Target, a 50S ribosomal protein L7ae-like protein from Clostridia: MLFYNSLQRRVLMKLEELAKVQITVGTKSLMRRLNADEVQEVFLADDADLYLKQKVTTLCDERNVPVNKVRSMQELGQACGVKVDTAAVGVLK

Starting design, an 84-residue minibinder: MLSKEERKEFIKRVEELLKQSPDPQDKKTAKTILAEFDDPDDIDDFYEELAKQKAEQSKDPKRKEIWKKVYQLIKEYREKKKKQ

Predicted complex (target, then binder):
Amino acid sequence: MLFYNSLQRRVLMKLEELAKVQITVGTKSLMRRLNADEVQEVFLADDADLYLKQKVTTLCDERNVPVNKVRSMQELGQACGVKVDTAAVGVLK
Amino acid sequence: MLSKEERKEFIKRVEELLKQSPDPQDKKTAKTILAEFDDPDDIDDFYEELAKQKAEQSKDPKRKEIWKKVYQLIKEYREKKKKQ
């Protein structure tokens, strides 16, 4: 009940909190971890490629993993401490 | 297994093709997928299908041609990888 209520009114992690947790960076790495049930939350850049966003979103829905949308790939990459634009990041369980 | 030099040449050819795209989103897409190609296991059926979909769905003939070439490059790289 408590976990289910948290999903309905989810308190998504703030972007700056990514520096404090274990993450996986990149679309393929994320999808592998999602299929292995190792991801608790996904950050997805709104300006990422539409095909990539659709595939990640579909898999997250199937796995009941919340998606936190971020304005840009540049912003997401900076939050992860990488110097490249980043389409997707998974927070590991 | 293909060499690091063969992978770098492949990445460079994909980058050069996508730089020519009339769609500025393709430059953004290139940055993210080419970074993932540093791991040769990520040059796989997912990105082959992505390139195929981009080619099929592009309305601009130049963009369509570019993505067809990218699709063929990914397919050729994967076929060489399987034979080694």

The site on the target included helical stretches around Thr27, Lys28 and Arg32 and around Tyr51, Leu52 and Lys55, together with Met73 and the acidic loop residues Asp47, Asp49 and Asp85. The binder faced it with its second and third helices and the loop between them. All structures and outcomes here were predicted by computer, and although plausible, none was checked by experiment.

## Mutant 1: K28L

Binder Lys28, in the second helix, rested against target Met73. Replacing it with leucine was predicted to be damaging, and the mutant had no reliable binding mode. Lysine's long, charged side chain may have better suited a spot near target Asp47 and Asp85.

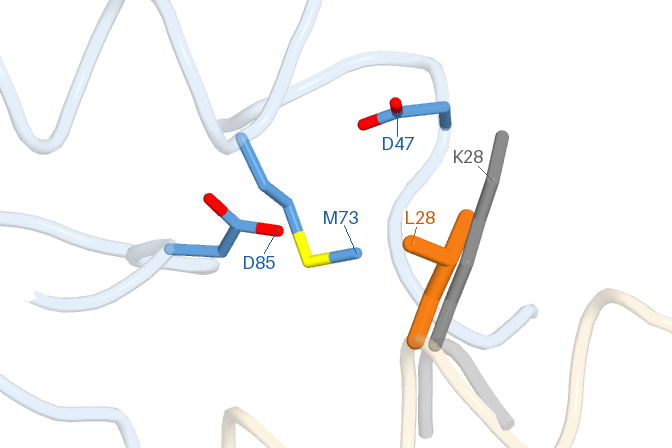
K28L near target Asp47, Met73 and Asp85, with the old side chain gray, the new one orange and the target's residues blue. These views use one predicted model apiece and draw its polar contacts as dashes; a bond that most other predictions lack is treated as absent in the text.

## Mutant 2: D44A/F46I

In the binder's third helix, Asp44 formed a salt bridge with target Lys28, while Phe46 lay among target Thr27, Lys28, Met31, Tyr51, Leu52 and Lys55. The pair of edits was predicted to be damaging. Placement became uncertain, perhaps through loss of the charge, the broad ring or both.

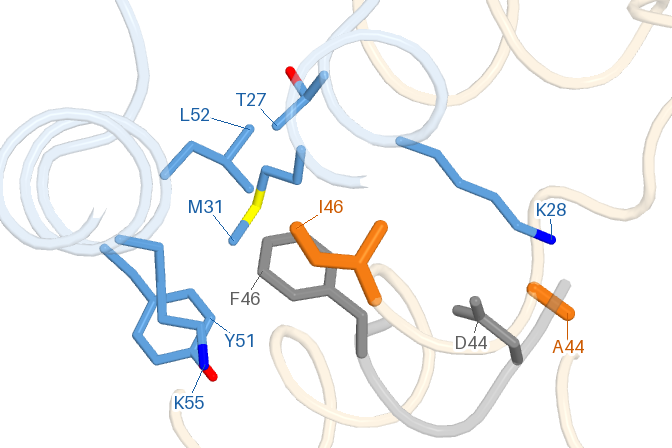
D44A/F46I with target Thr27, Lys28, Met31, Tyr51, Leu52 and Lys55.

## Mutant 3: K28R/E36R

Binder Lys28 touched target Met73, and binder Glu36 lay against target Gly26 and hydrogen-bonded to the backbone of target Thr27 and Lys28. Two arginines were predicted to be severely damaging, leaving no dependable pose. Arginine probably could not replace glutamate as a hydrogen-bond acceptor, though either edit could have contributed.

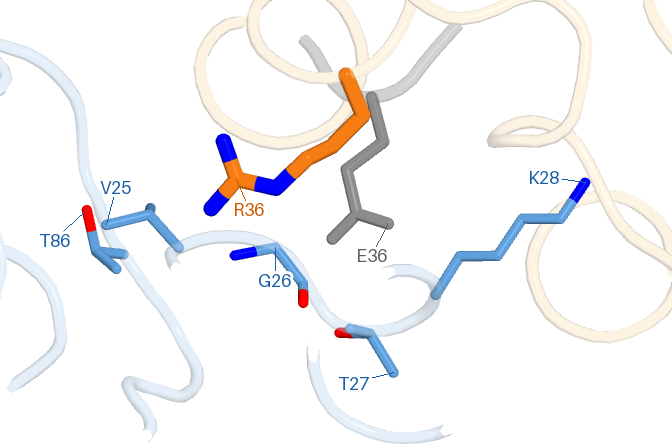
E36R near target Gly26, Thr27 and Lys28.

## Mutant 4: D44K/Y47H

Binder Asp44 and Tyr47 both met target Lys28, by a salt bridge and by packing, respectively. The prediction was strongly damaging, with no clear docking arrangement. Setting one lysine opposite another may have turned attraction into repulsion, but the histidine's share was unknown.

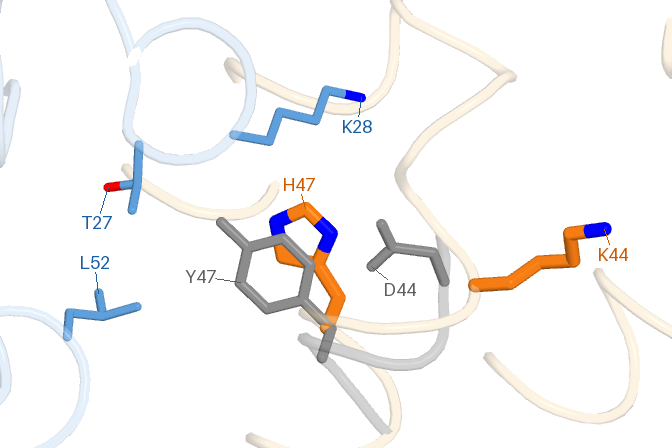
D44K/Y47H with target Thr27, Lys28 and Leu52.

## Mutant 5: Q25H/T32N

In the binder's second helix, Gln25 hydrogen-bonded to the backbone of target Asp47, and Thr32 touched target Met73 and Asp85. These edits were predicted to be very damaging. The complex was poorly defined, possibly because histidine missed the bond or polar asparagine was ill-suited to the methionine.

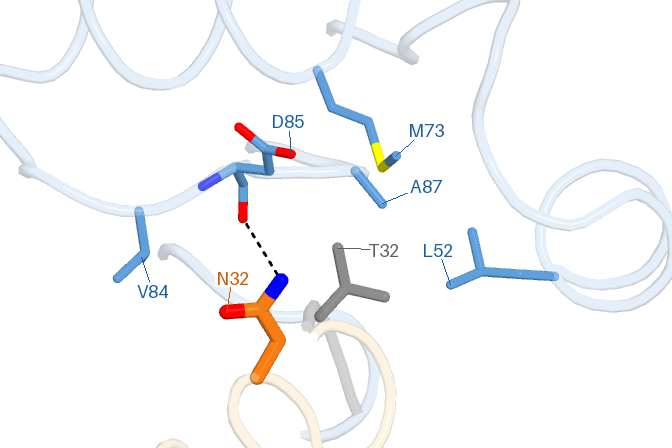
T32N near target Met73 and Asp85.

## Mutant 6: T32V

This edit exchanged the hydroxyl of binder Thr32, beside target Met73 and Asp85, for a methyl group. It was predicted to be advantageous, and the mutant replaced the starting design as the current lead. Val32 retained only the Met73 contact, suggesting that this spot preferred a nonpolar group of threonine's size.

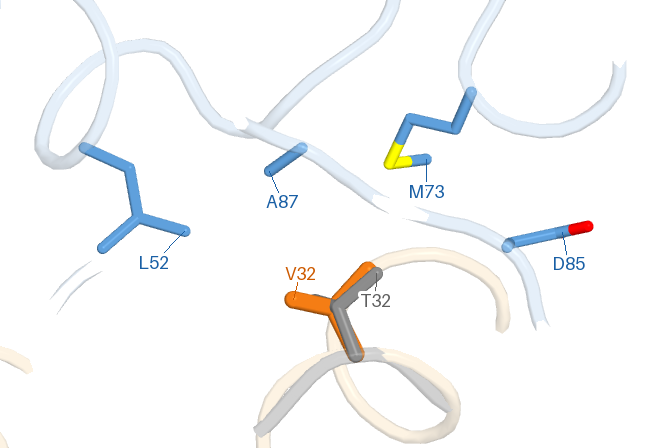
T32V beside target Met73 and Asp85.

## Mutant 7: E36D

In the current lead, binder Glu36 hydrogen-bonded to target Thr27 and to the backbone there and at target Lys28. Shortening it by one carbon was predicted to be highly damaging. No trustworthy pose emerged even though the charge was preserved, so reach probably mattered.

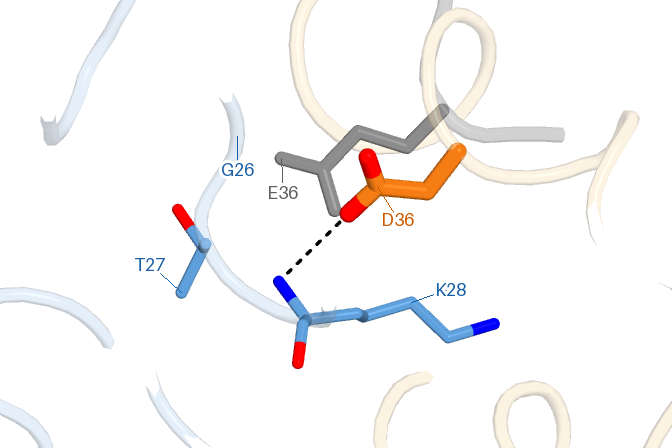
E36D facing target Gly26, Thr27 and Lys28.

## Mutant 8: T29I/E36D

Binder Thr29 leaned on target Asp49, while binder Glu36 held the start of the target's Thr27 helix. This combination was also predicted to be severely damaging, with placement unresolved. Since E36D alone had a similar effect, little could be learned about the isoleucine.

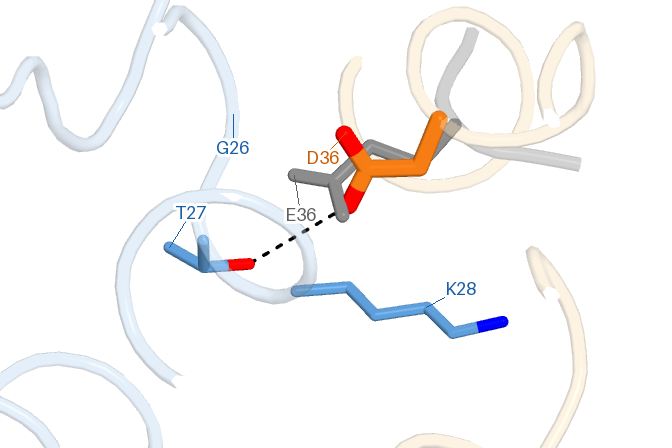
E36D with target Gly26, Thr27 and Lys28.

## Mutant 9: Q53F/K54H

Farther along the third helix, binder Gln53 touched target Tyr51, and binder Lys54 formed a salt bridge with target Asp49. The edits were predicted to be advantageous, and both entered the current lead. Phe53 covered target Leu50 and Tyr51, while His54 lay against target Asp49 and hydrogen-bonded to it. Broader nonpolar packing with a retained polar link was a plausible reason, although neither edit was tested alone.

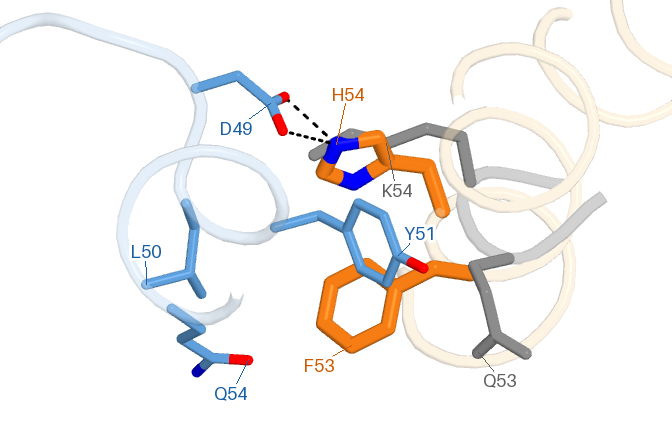
Q53F/K54H with target Asp49, Leu50 and Tyr51.

## Mutant 10: F46Y/Y47I

Binder Phe46 nestled among target Thr27, Tyr51, Leu52 and Lys55, and binder Tyr47 touched target Lys28. The result was predicted to be damaging. Tyr46 reached target Thr27, Met31 and Tyr51 but lost Leu52 and Lys55, and Ile47 made no lasting contact. The added hydroxyl may have displaced the ring, or the loss of Tyr47 may have mattered.

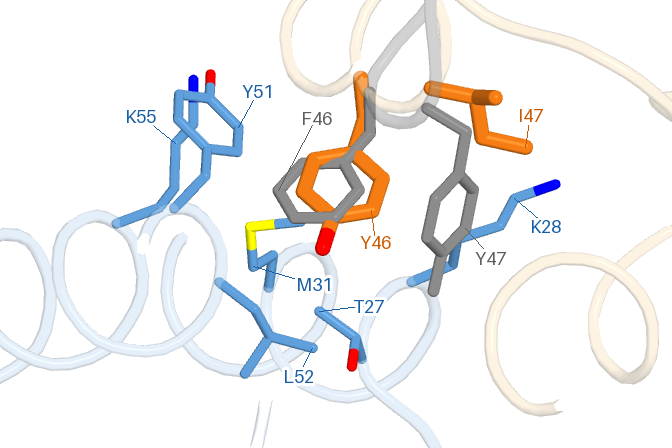
F46Y/Y47I with target Thr27, Lys28, Met31, Tyr51, Leu52 and Lys55.

## Mutant 11: I11A/L50M

Binder Ile11, in the first helix, had no stable target contact, whereas binder Leu50 sat against target Asp49 and Tyr51. Predicted to be advantageous, this mutant became the current lead. Met50 kept the same partners and Ala11 gained none, so the contacts did not explain the gain. Flexible methionine may have fitted more closely.

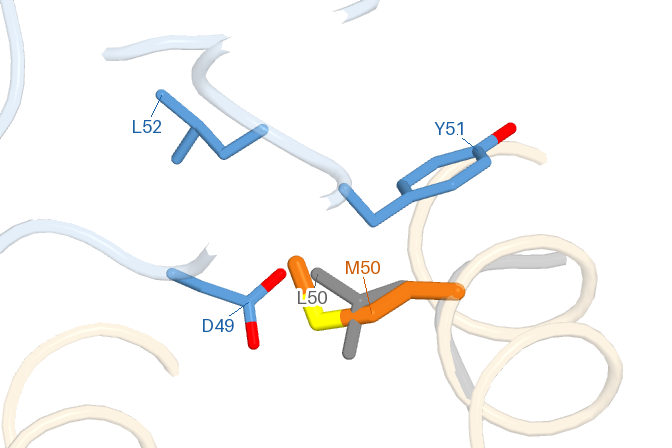
L50M beside target Asp49, Tyr51 and Leu52.

## Mutant 12: Y47H/M50I

Binder Tyr47 now only grazed target Thr27, and binder Met50 lay on target Asp49 and Tyr51. Changing both was predicted to be damaging. His47 met target Lys28, Ile50 traded target Asp49 for Leu52, and binder Phe46 lost target Tyr51 and Lys55. Either edit might have unsettled that ring.

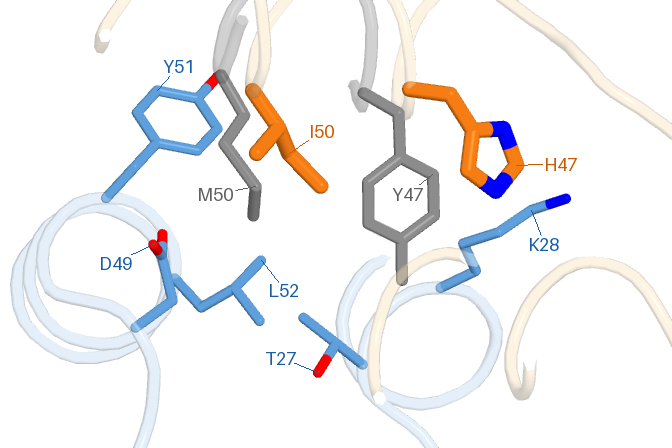
Y47H/M50I with target Thr27, Lys28, Asp49, Tyr51 and Leu52.

## Mutant 13: F46V/M50V

Binder Phe46 and Met50 both contacted target Tyr51, with the former also reaching target Thr27, Leu52 and Lys55 and the latter target Asp49. Valines here were predicted to be damaging. Val46 merely brushed target Thr27, Lys28 and Met31, and Val50 kept only Tyr51. The smaller side chains probably left the surface underfilled.

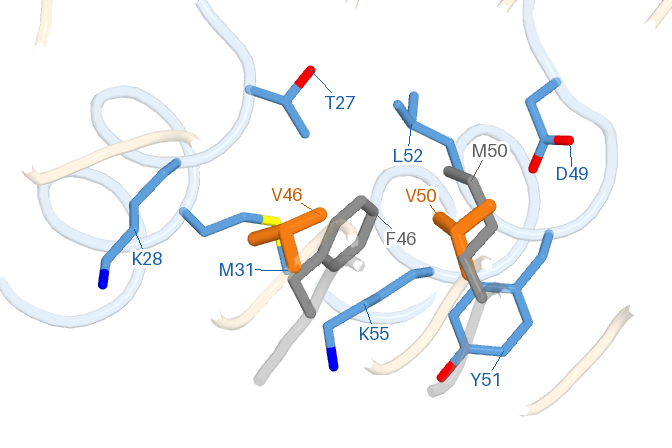
F46V/M50V with target Thr27, Lys28, Met31, Asp49, Tyr51, Leu52 and Lys55.

## Mutant 14: V14I/L34V

Neither binder Val14, in the first helix, nor Leu34, in the second, consistently touched the target. The edits were predicted to be advantageous and joined the current lead. The new residues also stayed clear of the target, but binder Asp41 and Asp45 gained salt bridges to target Arg32 and Lys28, respectively, and binder Ile43 met target Thr27. Repacking within the binder may have repositioned these residues.

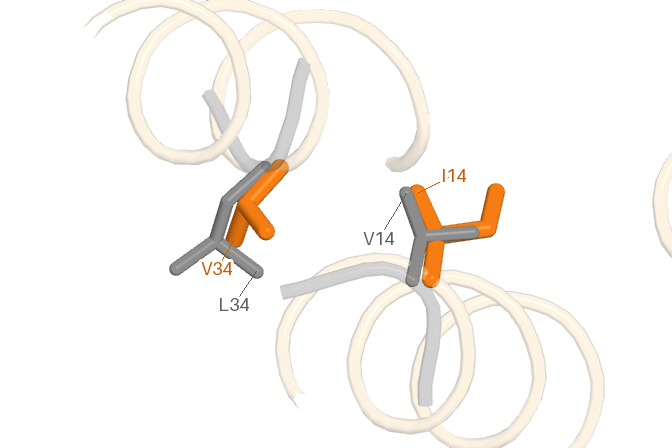
V14I/L34V, with no target residue close enough to be drawn.

## Mutant 15: K28R/E49H

By now binder Lys28 formed a salt bridge with target Asp47, while binder Glu49 skimmed target Tyr51. The predicted effect of editing both was damaging. Arg28 rested on target Met73 without the bridge, His49 remained peripheral, and binder Ile43 lost its contacts. Positive charge alone therefore seemed insufficient at position 28, though the edits were not separated.

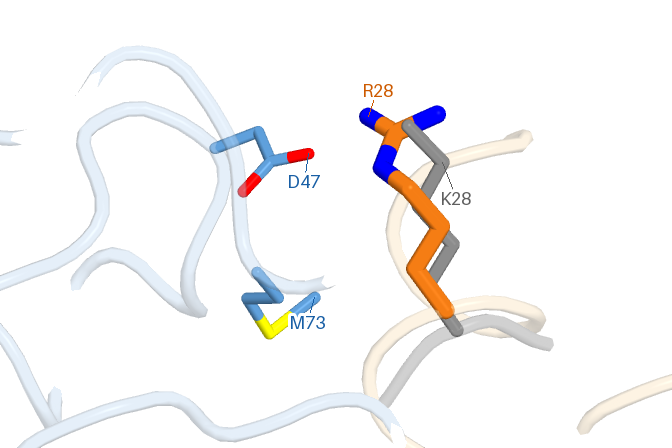
K28R near target Asp47 and Met73.

## Mutant 16: E36Y/D45E

Binder Glu36 hydrogen-bonded to target Thr27, and binder Asp45 paired with target Lys28. This mutant was predicted to be damaging. Tyr36 lay on target Val25 and Gly26 without those bonds, Glu45 had no persistent partner, and binder Asp41 lost target Arg32. The new packing apparently could not replace the polar links.

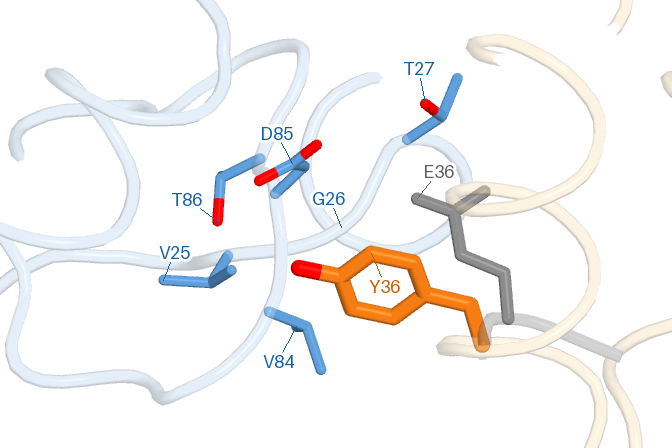
E36Y near target Val25, Gly26 and Thr27.

## The final design

The best design was mutant 14, carrying I11A/V14I/T32V/L34V/L50M/Q53F/K54H. It was predicted to be far better than the start and had a well-defined modelled interface.

Final sequence: MLSKEERKEFAKRIEELLKQSPDPQDKKTAKVIVAEFDDPDDIDDFYEEMAKFHAEQSKDPKRKEIWKKVYQLIKEYREKKKKQ

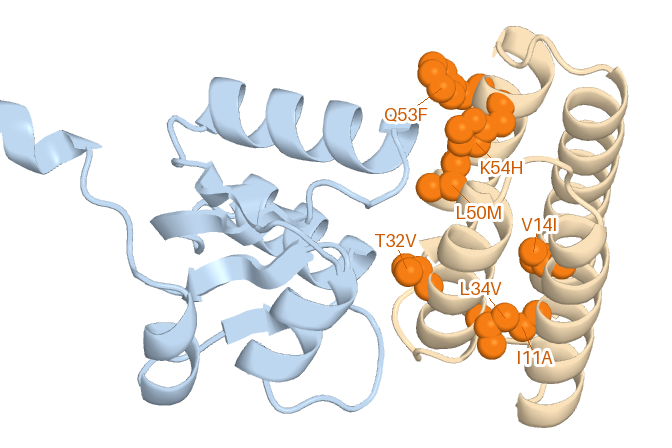
The final complex, with the target pale blue, the binder pale orange and side chains that differ from the start as orange spheres.

## What the target wanted

The predictions favored a glutamate at binder position 36, long enough to hydrogen-bond to target Thr27 at the start of its helix. Around target Tyr51 they favored substantial nonpolar side chains: binder Phe46, Met50 and Phe53. Small, nonpolar binder Val32 suited target Met73.

Polar contacts completed the modelled interface. Binder Gln25 and Lys28 engaged target Asp47, binder Thr29 and His54 met target Asp49, and binder Asp41 and Asp45 paired with target Arg32 and Lys28. Edits away from the site were also worth exploring.

The clearest changes to avoid were shortening binder Glu36 and replacing binder Lys28 with leucine. Evidence from paired edits also argued against replacing Phe46, putting isoleucine or valine at binder position 50, and placing positive charge opposite target Lys28.